# Edits to a minibinder against pyridoxine/pyridoxamine 5'-phosphate oxidase

The starting design was a 63-residue helical minibinder, modelled against pyridoxine/pyridoxamine 5'-phosphate oxidase from Sinomicrobium.

Starting design: SREELFLFFSVMFPNVTPEQINQTLDAARAEARRRGEDPDDFHAVMEAYAYLASGGSGDKLPF

Target sequence: MNILDSIKNELRKAVTKPKHRFRYFSMATCGIHGHVRQRMLVLRDVADDFTLTAYTDSRSKKMTHLRENSEVSLLFFNPSKFIQITMTARVQVDNNEETILNLWNRIKPRSRKDYITELPPGTMIQDPSEIEHQDNIHYFTVLRLIPEKIEYVKLQKINHLRILFCREDHTWSSTYLVP

This is the structural model for those sequences.
Amino acid sequence: MNILDSIKNELRKAVTKPKHRFRYFSMATCGIHGHVRQRMLVLRDVADDFTLTAYTDSRSKKMTHLRENSEVSLLFFNPSKFIQITMTARVQVDNNEETILNLWNRIKPRSRKDYITELPPGTMIQDPSEIEHQDNIHYFTVLRLIPEKIEYVKLQKINHLRILFCREDHTWSSTYLVP
Amino acid sequence: SREELFLFFSVMFPNVTPEQINQTLDAARAEARRRGEDPDDFHAVMEAYAYLASGGSGDKLPF
């Protein structure tokens, strides 16, 4: 198994293991004005082609940056093993309604409230289930993160390891870098 | 552990000061306690941080 396959497998473990240090990653976004913002996201899926999935709220400020510039920087870090993975990736919003509904229905009820709007006190409603469906679906957003470069750094006793992987069509090239 | 969490946040947010990281960890650990969870557990603290960062409690985090 090559190092890139090992990276993918570790990321897939983070999807299902809540204590895995790669479950939480940072995504840096930049609009056309050059100001960078970072937010932590939860890794939701890793596809065979290395496409990553994360969820977000369509009202969030990161969505403004992504509409202007879809290139992002991703950072994964394991503080126990001293492994850092950075990625240059392109972000696509998944607008498929069936996919969105299927993923929404799989989210634990406790977690769903992260994507809904709280109404002001005293707001009249006819059916709470009606509000939940409209608000939750409206703001729940699925991001597909498509990496084009992956940099792997591992701190070791003797020689630190630093490897750059670049996507070229349907393949990946690799090059050792000075750490 | 708190040391592991501190290192994790330091790497993930390199432009944030150590004082801001400690303030955020104090808040996230307190939220984990409010949830009946271990404030030294990495997962519990990260879930609490995610909740606070989304504005869930109204608390103002430095980042």

The binder's first helix and the following loop laid Leu7, Phe8, Phe9, Val11, Met12 and Phe13 across a largely nonpolar patch around the target's Met40 and Phe77. From its third helix, Met46 and Tyr49 also reached Met40, while Phe42, His43, Met46 and Glu47 gathered around the target's Tyr24. Binder residues Glu4 and Asp41 formed salt bridges with the target's Arg21 and Lys19, respectively.

All structures and changes in binding described here came from computation, not measurement.

## Step 1. Positions 51 and 58

Leucine was put in place of Tyr51, in the third helix, and glutamate in place of Gly58, in the fourth. Neither old residue had a lasting target contact. When introduced into the binder, the pair improved predicted binding and became the running best.

Leu51 rested against the target's Asp114, and Glu58 formed salt bridges with its Arg39 and Lys62. The pose shifted, and the binder's Glu4 and Leu7 lost contacts. An acid between two basic side chains plausibly helped, although neither edit was tested alone.

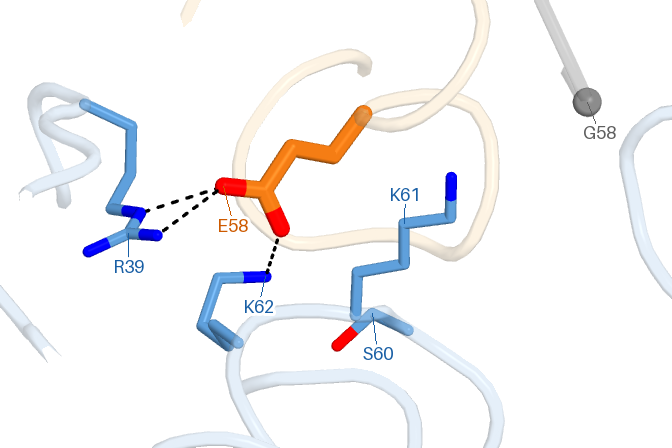
Glutamate (orange) in place of Gly58 (gray) near the target's Arg39 and Lys62 (blue), with the old binder laid onto the new pose. The close-ups each come from a single predicted structure, whose polar contacts are dashed; only those that persist from model to model count as bonds in the text.

## Step 2. Positions 43 and 46

In the third helix, glutamate replaced His43 and tyrosine replaced Met46. The histidine had hydrogen-bonded to the backbone of the target's Pro18 and touched Lys19; the methionine had lain against the target's Tyr24 and Met40. Judged against the running best, the edits conferred greatly diminished predicted binding.

No reliable pose emerged. A rigid ring may not have fitted where flexible methionine did, but this step could not separate the two edits.

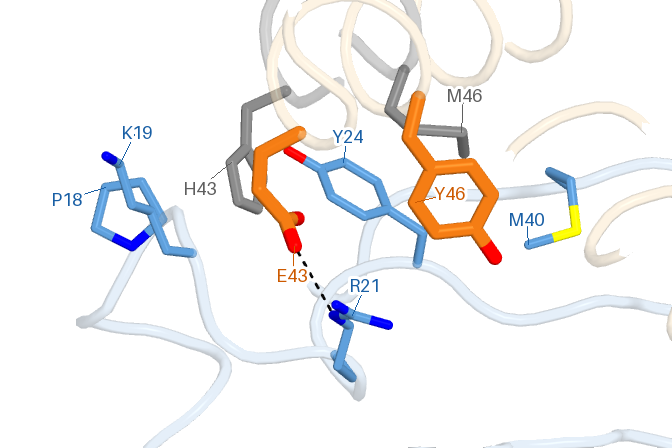
Tyrosine in place of Met46 and glutamate in place of His43, with the target's Pro18, Lys19, Tyr24 and Met40.

## Step 3. Position 59

Threonine took the place of Asp59, a fourth-helix residue that only grazed the target's Lys61. With this edit applied, binding was predicted to be sharply reduced.

The variant could not be placed with confidence. So faint a contact hardly explained this; perhaps the negative charge mattered near the lysine, or branched threonine disturbed the short helix.

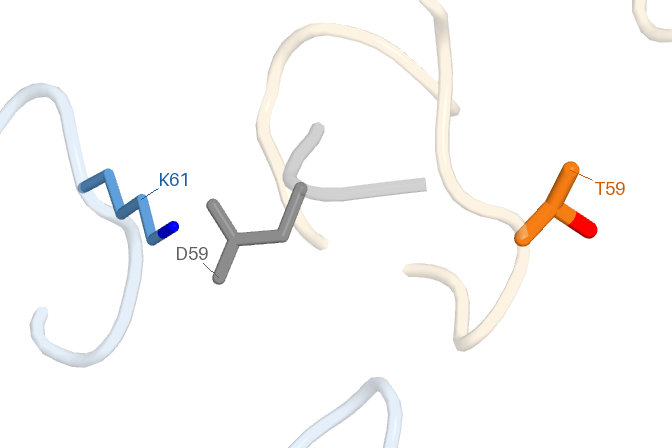
Threonine in place of Asp59 near the target's Lys61, with the variant laid onto the earlier pose.

## Step 4. Positions 43 and 54

Glutamate was again put in place of His43, beside the target's Pro18 and Lys19, now with alanine in place of Ser54. That third-helix serine had bonded through its backbone to the target's Thr56 and Asp57. Predicted binding under these edits was improved, and both were carried forward.

Glu43 still touched Pro18 and Lys19 and formed a salt bridge with the lysine. Ala54 kept the backbone bonds and added one to the target's Lys62. Either could have helped, and the tolerance of Glu43 here suggested that Tyr46 had caused the loss in step 2.

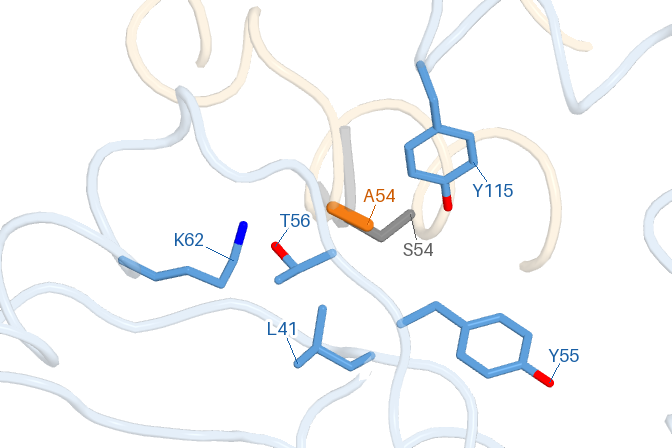
Alanine in place of Ser54, with the target's Leu41, Tyr55, Thr56, Lys62 and Tyr115.

## Step 5. Position 4

Serine replaced Glu4, a first-helix residue that by now had no persistent target contact. The edit pushed predicted binding upward and joined the running best.

Ser4 made no lasting contact either. Elsewhere, the binder's Ala50 met the target's Tyr24 and its Glu58 gained a backbone bond to the target's Arg37, while its Glu43 and Glu47 lost contacts. These mixed changes did not clearly explain the gain.

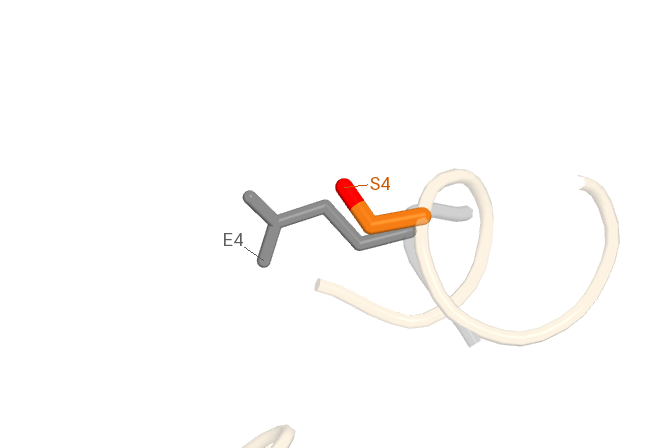
Serine in place of Glu4, with no target residue close enough to be drawn.

## Step 6. Positions 8 and 54

Aspartate was put in place of Phe8 and lysine in place of Ala54. The phenylalanine had leaned on the target's Arg21 and Met40, and the alanine had made backbone bonds to its Thr56, Asp57 and Lys62. When introduced, the pair severely impaired predicted binding.

No dependable pose was found. Aspartate would have brought charge to a nonpolar contact, and lysine would have added bulk and like charge near Lys62, so either could have been responsible.

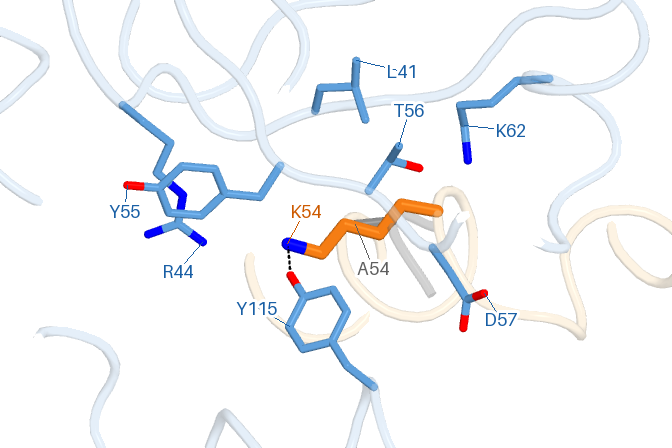
Lysine in place of Ala54, with the target's Arg44, Tyr55, Thr56, Asp57 and Lys62.

## Step 7. Positions 35 and 54

Leucine replaced Arg35, in the second helix, and methionine replaced the backbone-bonded Ala54. The arginine had formed a salt bridge with the target's Asp114 and a backbone bond to its Arg110, despite their like charges. Against the running best, the edits conferred much weaker predicted binding.

Leu35 made no lasting contact. Met54 kept the backbone bonds and pressed against the target's Tyr55 and Thr56. The lost contacts at 35 or crowding at 54 may have outweighed that added packing.

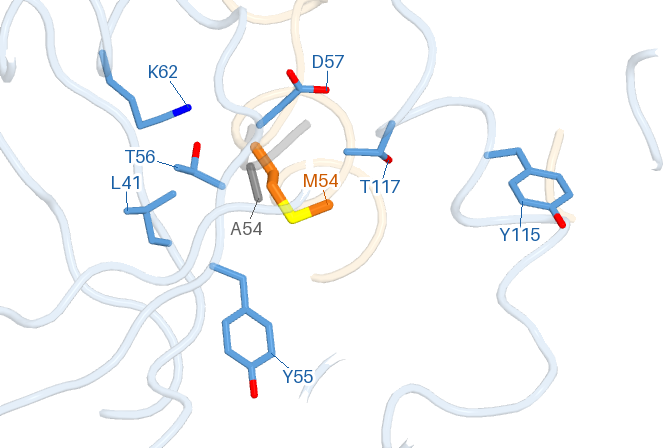
Methionine in place of Ala54, with the target's Leu41, Tyr55, Thr56 and Tyr115.

## Step 8. Positions 13 and 58

Leucine took the place of Phe13, and aspartate that of Glu58. The loop phenylalanine had covered the target's Ser26, Gln38, Arg39 and Met40; the glutamate had bridged its Arg39 and Lys62 and made a backbone bond to Arg37. With both applied, binding was expected to be greatly reduced.

Leu13 no longer reached Ser26. Asp58 kept the Lys62 salt bridge but traded the arginines for the target's Ser60 and Lys61. Both replacements preserved the general chemistry, so shorter reach was a likely cause.

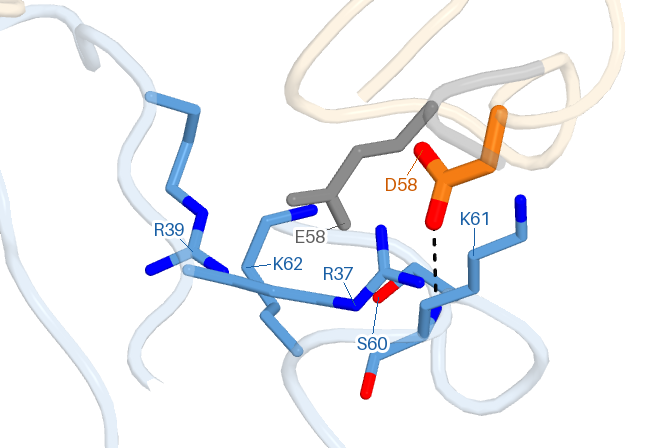
Aspartate in place of Glu58, with the target's Arg37, Arg39, Ser60, Lys61 and Lys62.

## Step 9. Positions 12 and 46

Threonine was put in place of Met12 and phenylalanine in place of Met46. Met12 had nestled among the target's Phe25, Ser26, Met40 and Leu75, and Met46 against its Tyr24 and Met40. Predicted binding under these edits was heavily impaired.

The model gave no trustworthy pose. Short, polar threonine probably could not fill the first site, and a ring at 46 again accompanied a large loss, though neither edit was isolated.

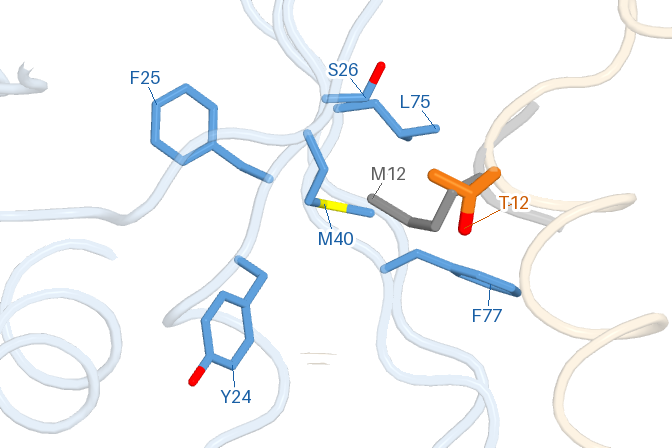
Threonine in place of Met12, with the target's Phe25, Ser26, Met40 and Leu75.

## Step 10. Positions 56, 60, 61 and 63

Threonine replaced Gly56, glutamate replaced Lys60, and glutamines replaced Leu61 and Phe63. Lys60 had no regular partner, while Gly56 had brushed the target's Asp57, Leu61 its Arg37, and Phe63 its Arg37 and Gln38. Together the edits pushed predicted binding steeply downward.

The pose became uncertain, which such light contacts did not explain. The two nonpolar residues may have helped hold the binder's tail in shape.

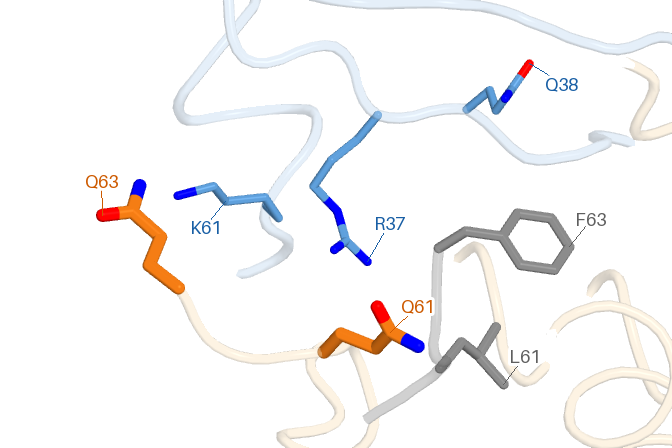
Glutamines in place of Leu61 and Phe63 near the target's Arg37 and Gln38, with the variant laid onto the earlier pose.

## Step 11. Positions 53 and 54

Lysine was put in place of Ala53 and arginine in place of Ala54. Ala53 had touched the target's Arg39, both alanines had backbone bonds to its Lys62, and Ala54 also bonded to Thr56 and Asp57. When introduced, the edits greatly impaired predicted binding.

No convincing pose remained. Long, positive side chains probably suited this close, basic surface poorly. Lysine, methionine and arginine at 54 had now each accompanied a large loss, although always with a second edit.

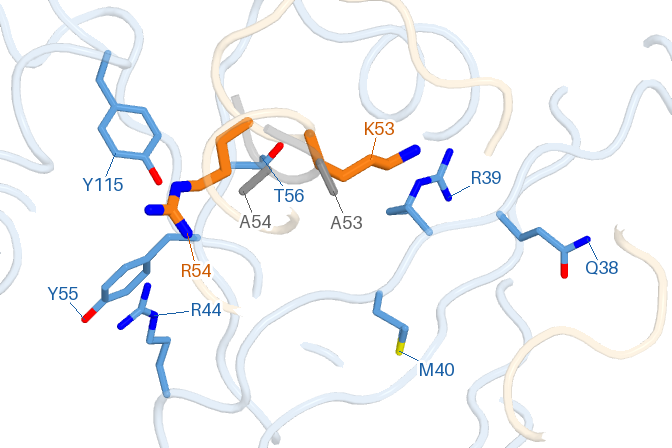
Lysine in place of Ala53 and arginine in place of Ala54 near the target's Arg39, Arg44 and Tyr55, with the variant laid onto the earlier pose.

## Step 12. Positions 35, 51, 56 and 60

Phenylalanine replaced Arg35, isoleucine replaced Leu51, lysine replaced Gly56, and leucine replaced Lys60. Arg35 had bonded to the target's Arg110 and Asp114, Leu51 had skimmed its Ser111 and Asp114, Gly56 had brushed its Asp57, and Lys60 had no partner. Judged against the running best, the set conferred improved predicted binding and was kept.

Phe35 lay against the target's Arg110 and Lys113, Ile51 against its Arg110 and Ser111, and Lys56 against its Arg59; Leu60 had no lasting contact. The binder's Glu31 and Glu47 gained salt bridges to the target's Lys113 and Lys108, respectively. Unlike leucine in step 7, the ring at 35 reached the long basic side chains, which can offer good packing surfaces. Arginine's salt bridge thus seemed dispensable, but no single edit could be credited.

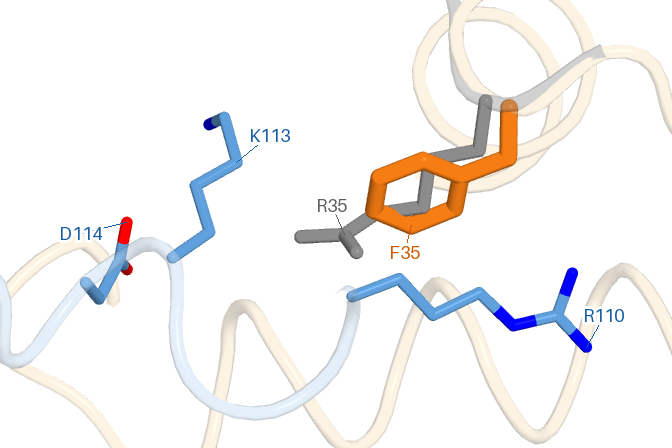
Phenylalanine in place of Arg35, with the target's Arg110, Lys113 and Asp114.

## Step 13. Positions 12, 51, 57 and 58

Arginine replaced Met12, tyrosine replaced Ile51, aspartate replaced Ser57, and phenylalanine replaced Glu58. Met12 had filled the target's site by Leu75, Ile51 had met its Arg110 and Ser111, Ser57 had hydrogen-bonded to its Asp114, and Glu58 had bridged its Arg37, Arg39 and Lys62. With these edits applied, predicted binding was drastically reduced.

No pose could be trusted. Plausible causes included charge in the nonpolar site, an acid facing Asp114, and the removal of Glu58's salt bridges.

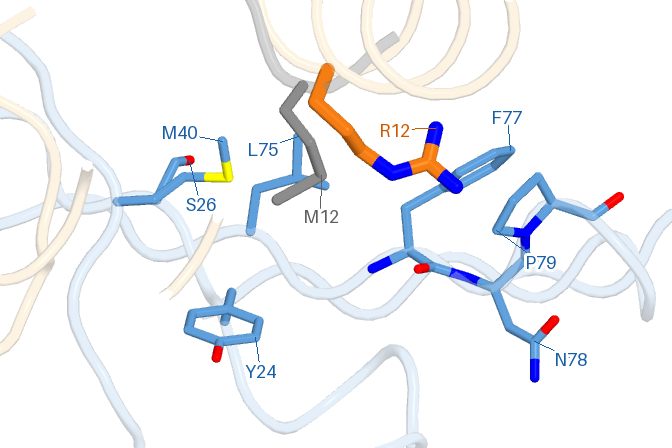
Arginine in place of Met12 near the target's Ser26, Met40, Leu75 and Phe77, with the variant laid onto the earlier pose.

## Step 14. Position 8

Leucine was put in place of Phe8, which rested on the target's Met40. Predicted binding under this edit was strongly impaired.

Leu8 still touched Met40, while the binder's Glu47 lost its salt bridge to the target's Lys108. The contacts explained little, but the lone edit suggested that the ring's size or flat shape mattered beyond nonpolar character.

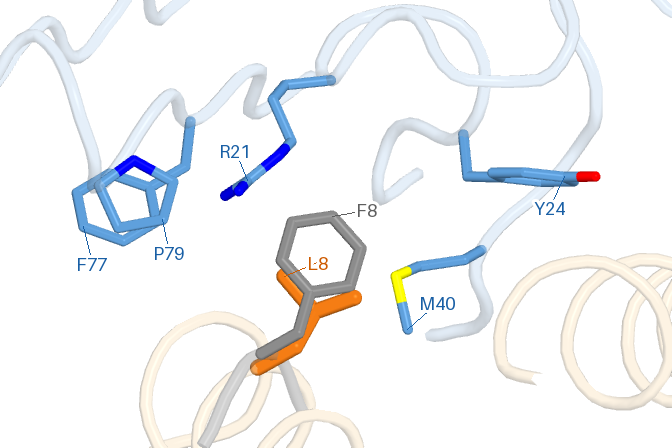
Leucine in place of Phe8, with the target's Arg21, Tyr24, Met40 and Phe77.

## Step 15. Position 16

Leucine replaced Val16, a loop residue in glancing contact with the target's Gln38. The edit pushed predicted binding far downward.

Leu16 had no steady partner. The binder's Phe13 lost the target's Ser26 and its Glu31 lost the salt bridge to Lys113, although its Ile51 gained contact with Asp114. The larger side chain may have acted indirectly, by displacing the loop.

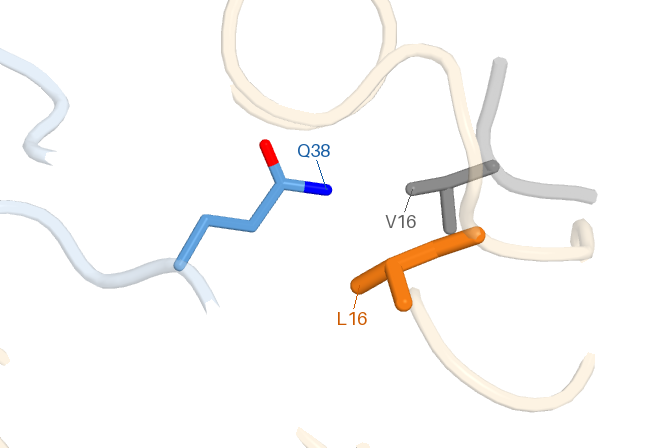
Leucine in place of Val16, with the target's Gln38.

## Step 16. Positions 31, 47, 56 and 63

Isoleucine replaced Glu31, tyrosine replaced Glu47, arginine replaced Lys56, and serine replaced Phe63. Glu31 had paired with the target's Lys113, and Glu47 with its Lys108 and Arg110. Lys56 had touched the target's Arg59, and Phe63 had bonded to Gln38, backbone to backbone. When introduced, the set severely impaired predicted binding.

The binder had no well-defined placement. Removing two acids from a basic surface was a likely contributor, though the other edits could have shared responsibility.

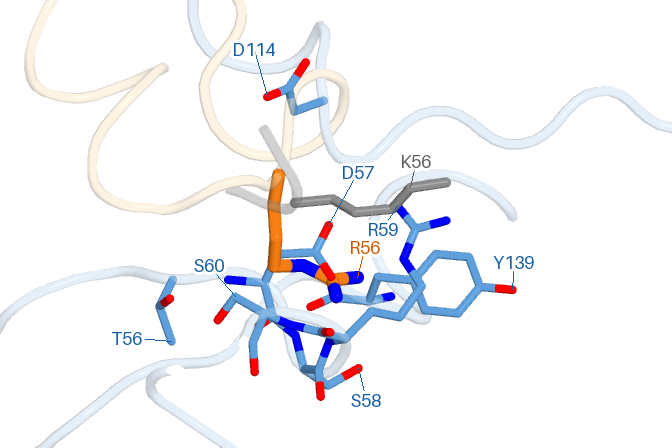
Arginine in place of Lys56 near the target's Asp57, Arg59 and Asp114, with the variant laid onto the earlier pose.

## Step 17. Position 63

Threonine was put in place of the terminal Phe63, whose backbone bonded to that of the target's Gln38. Judged against the running best, it conferred greatly diminished predicted binding.

Again no reliable pose emerged. Threonine could in principle make the same backbone bond, so the ring may have held the tail in position. That would also fit the losses with glutamine and serine here.

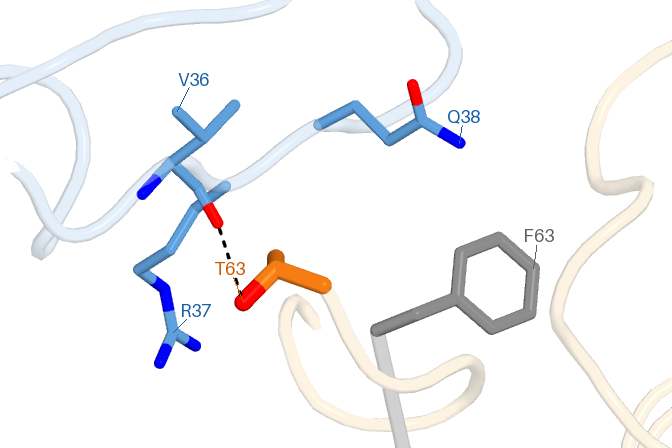
Threonine in place of Phe63, with the target's Val36, Arg37 and Gln38.

## The final design and what the target wants

The best design overall came from step 12. It carried Ser4, Phe35, Glu43, Ile51, Ala54, Lys56, Glu58 and Leu60, had a confidently modelled interface, and was predicted to bind far better than the start.

Final design: SRESLFLFFSVMFPNVTPEQINQTLDAARAEARRFGEDPDDFEAVMEAYAILAAGKSEDLLPF

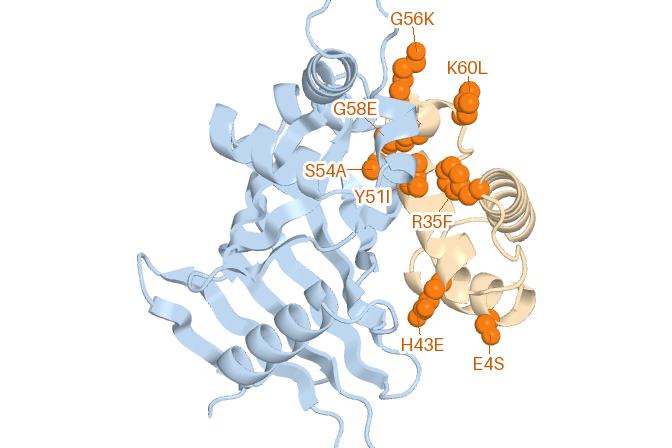
The final complex, with the target pale blue, the binder pale orange, and side chains that differ from the start as orange spheres.

The predictions favored a nonpolar core around the target's Met40 and Tyr24, with binder phenylalanines at 8 and 13 and methionines at 12 and 46. Around it, they favored glutamate at 58 for the target's Arg37, Arg39 and Lys62, and at 31 and 47 for its Lys108, Arg110 and Lys113. Binder Phe35 and Ile51 appeared to suit the surface by the target's Arg110, and small residues at 53 and 54 allowed close backbone bonding.

The predictions disfavored charge or smaller side chains in the core, rings at 46, bulk at 53 and 54, and shortening or removing the glutamates, although most of this evidence came from combined edits. Single edits argued most directly for keeping the binder's Phe8, Val16, Asp59 and Phe63, even though the last three touched the target only lightly or through the backbone.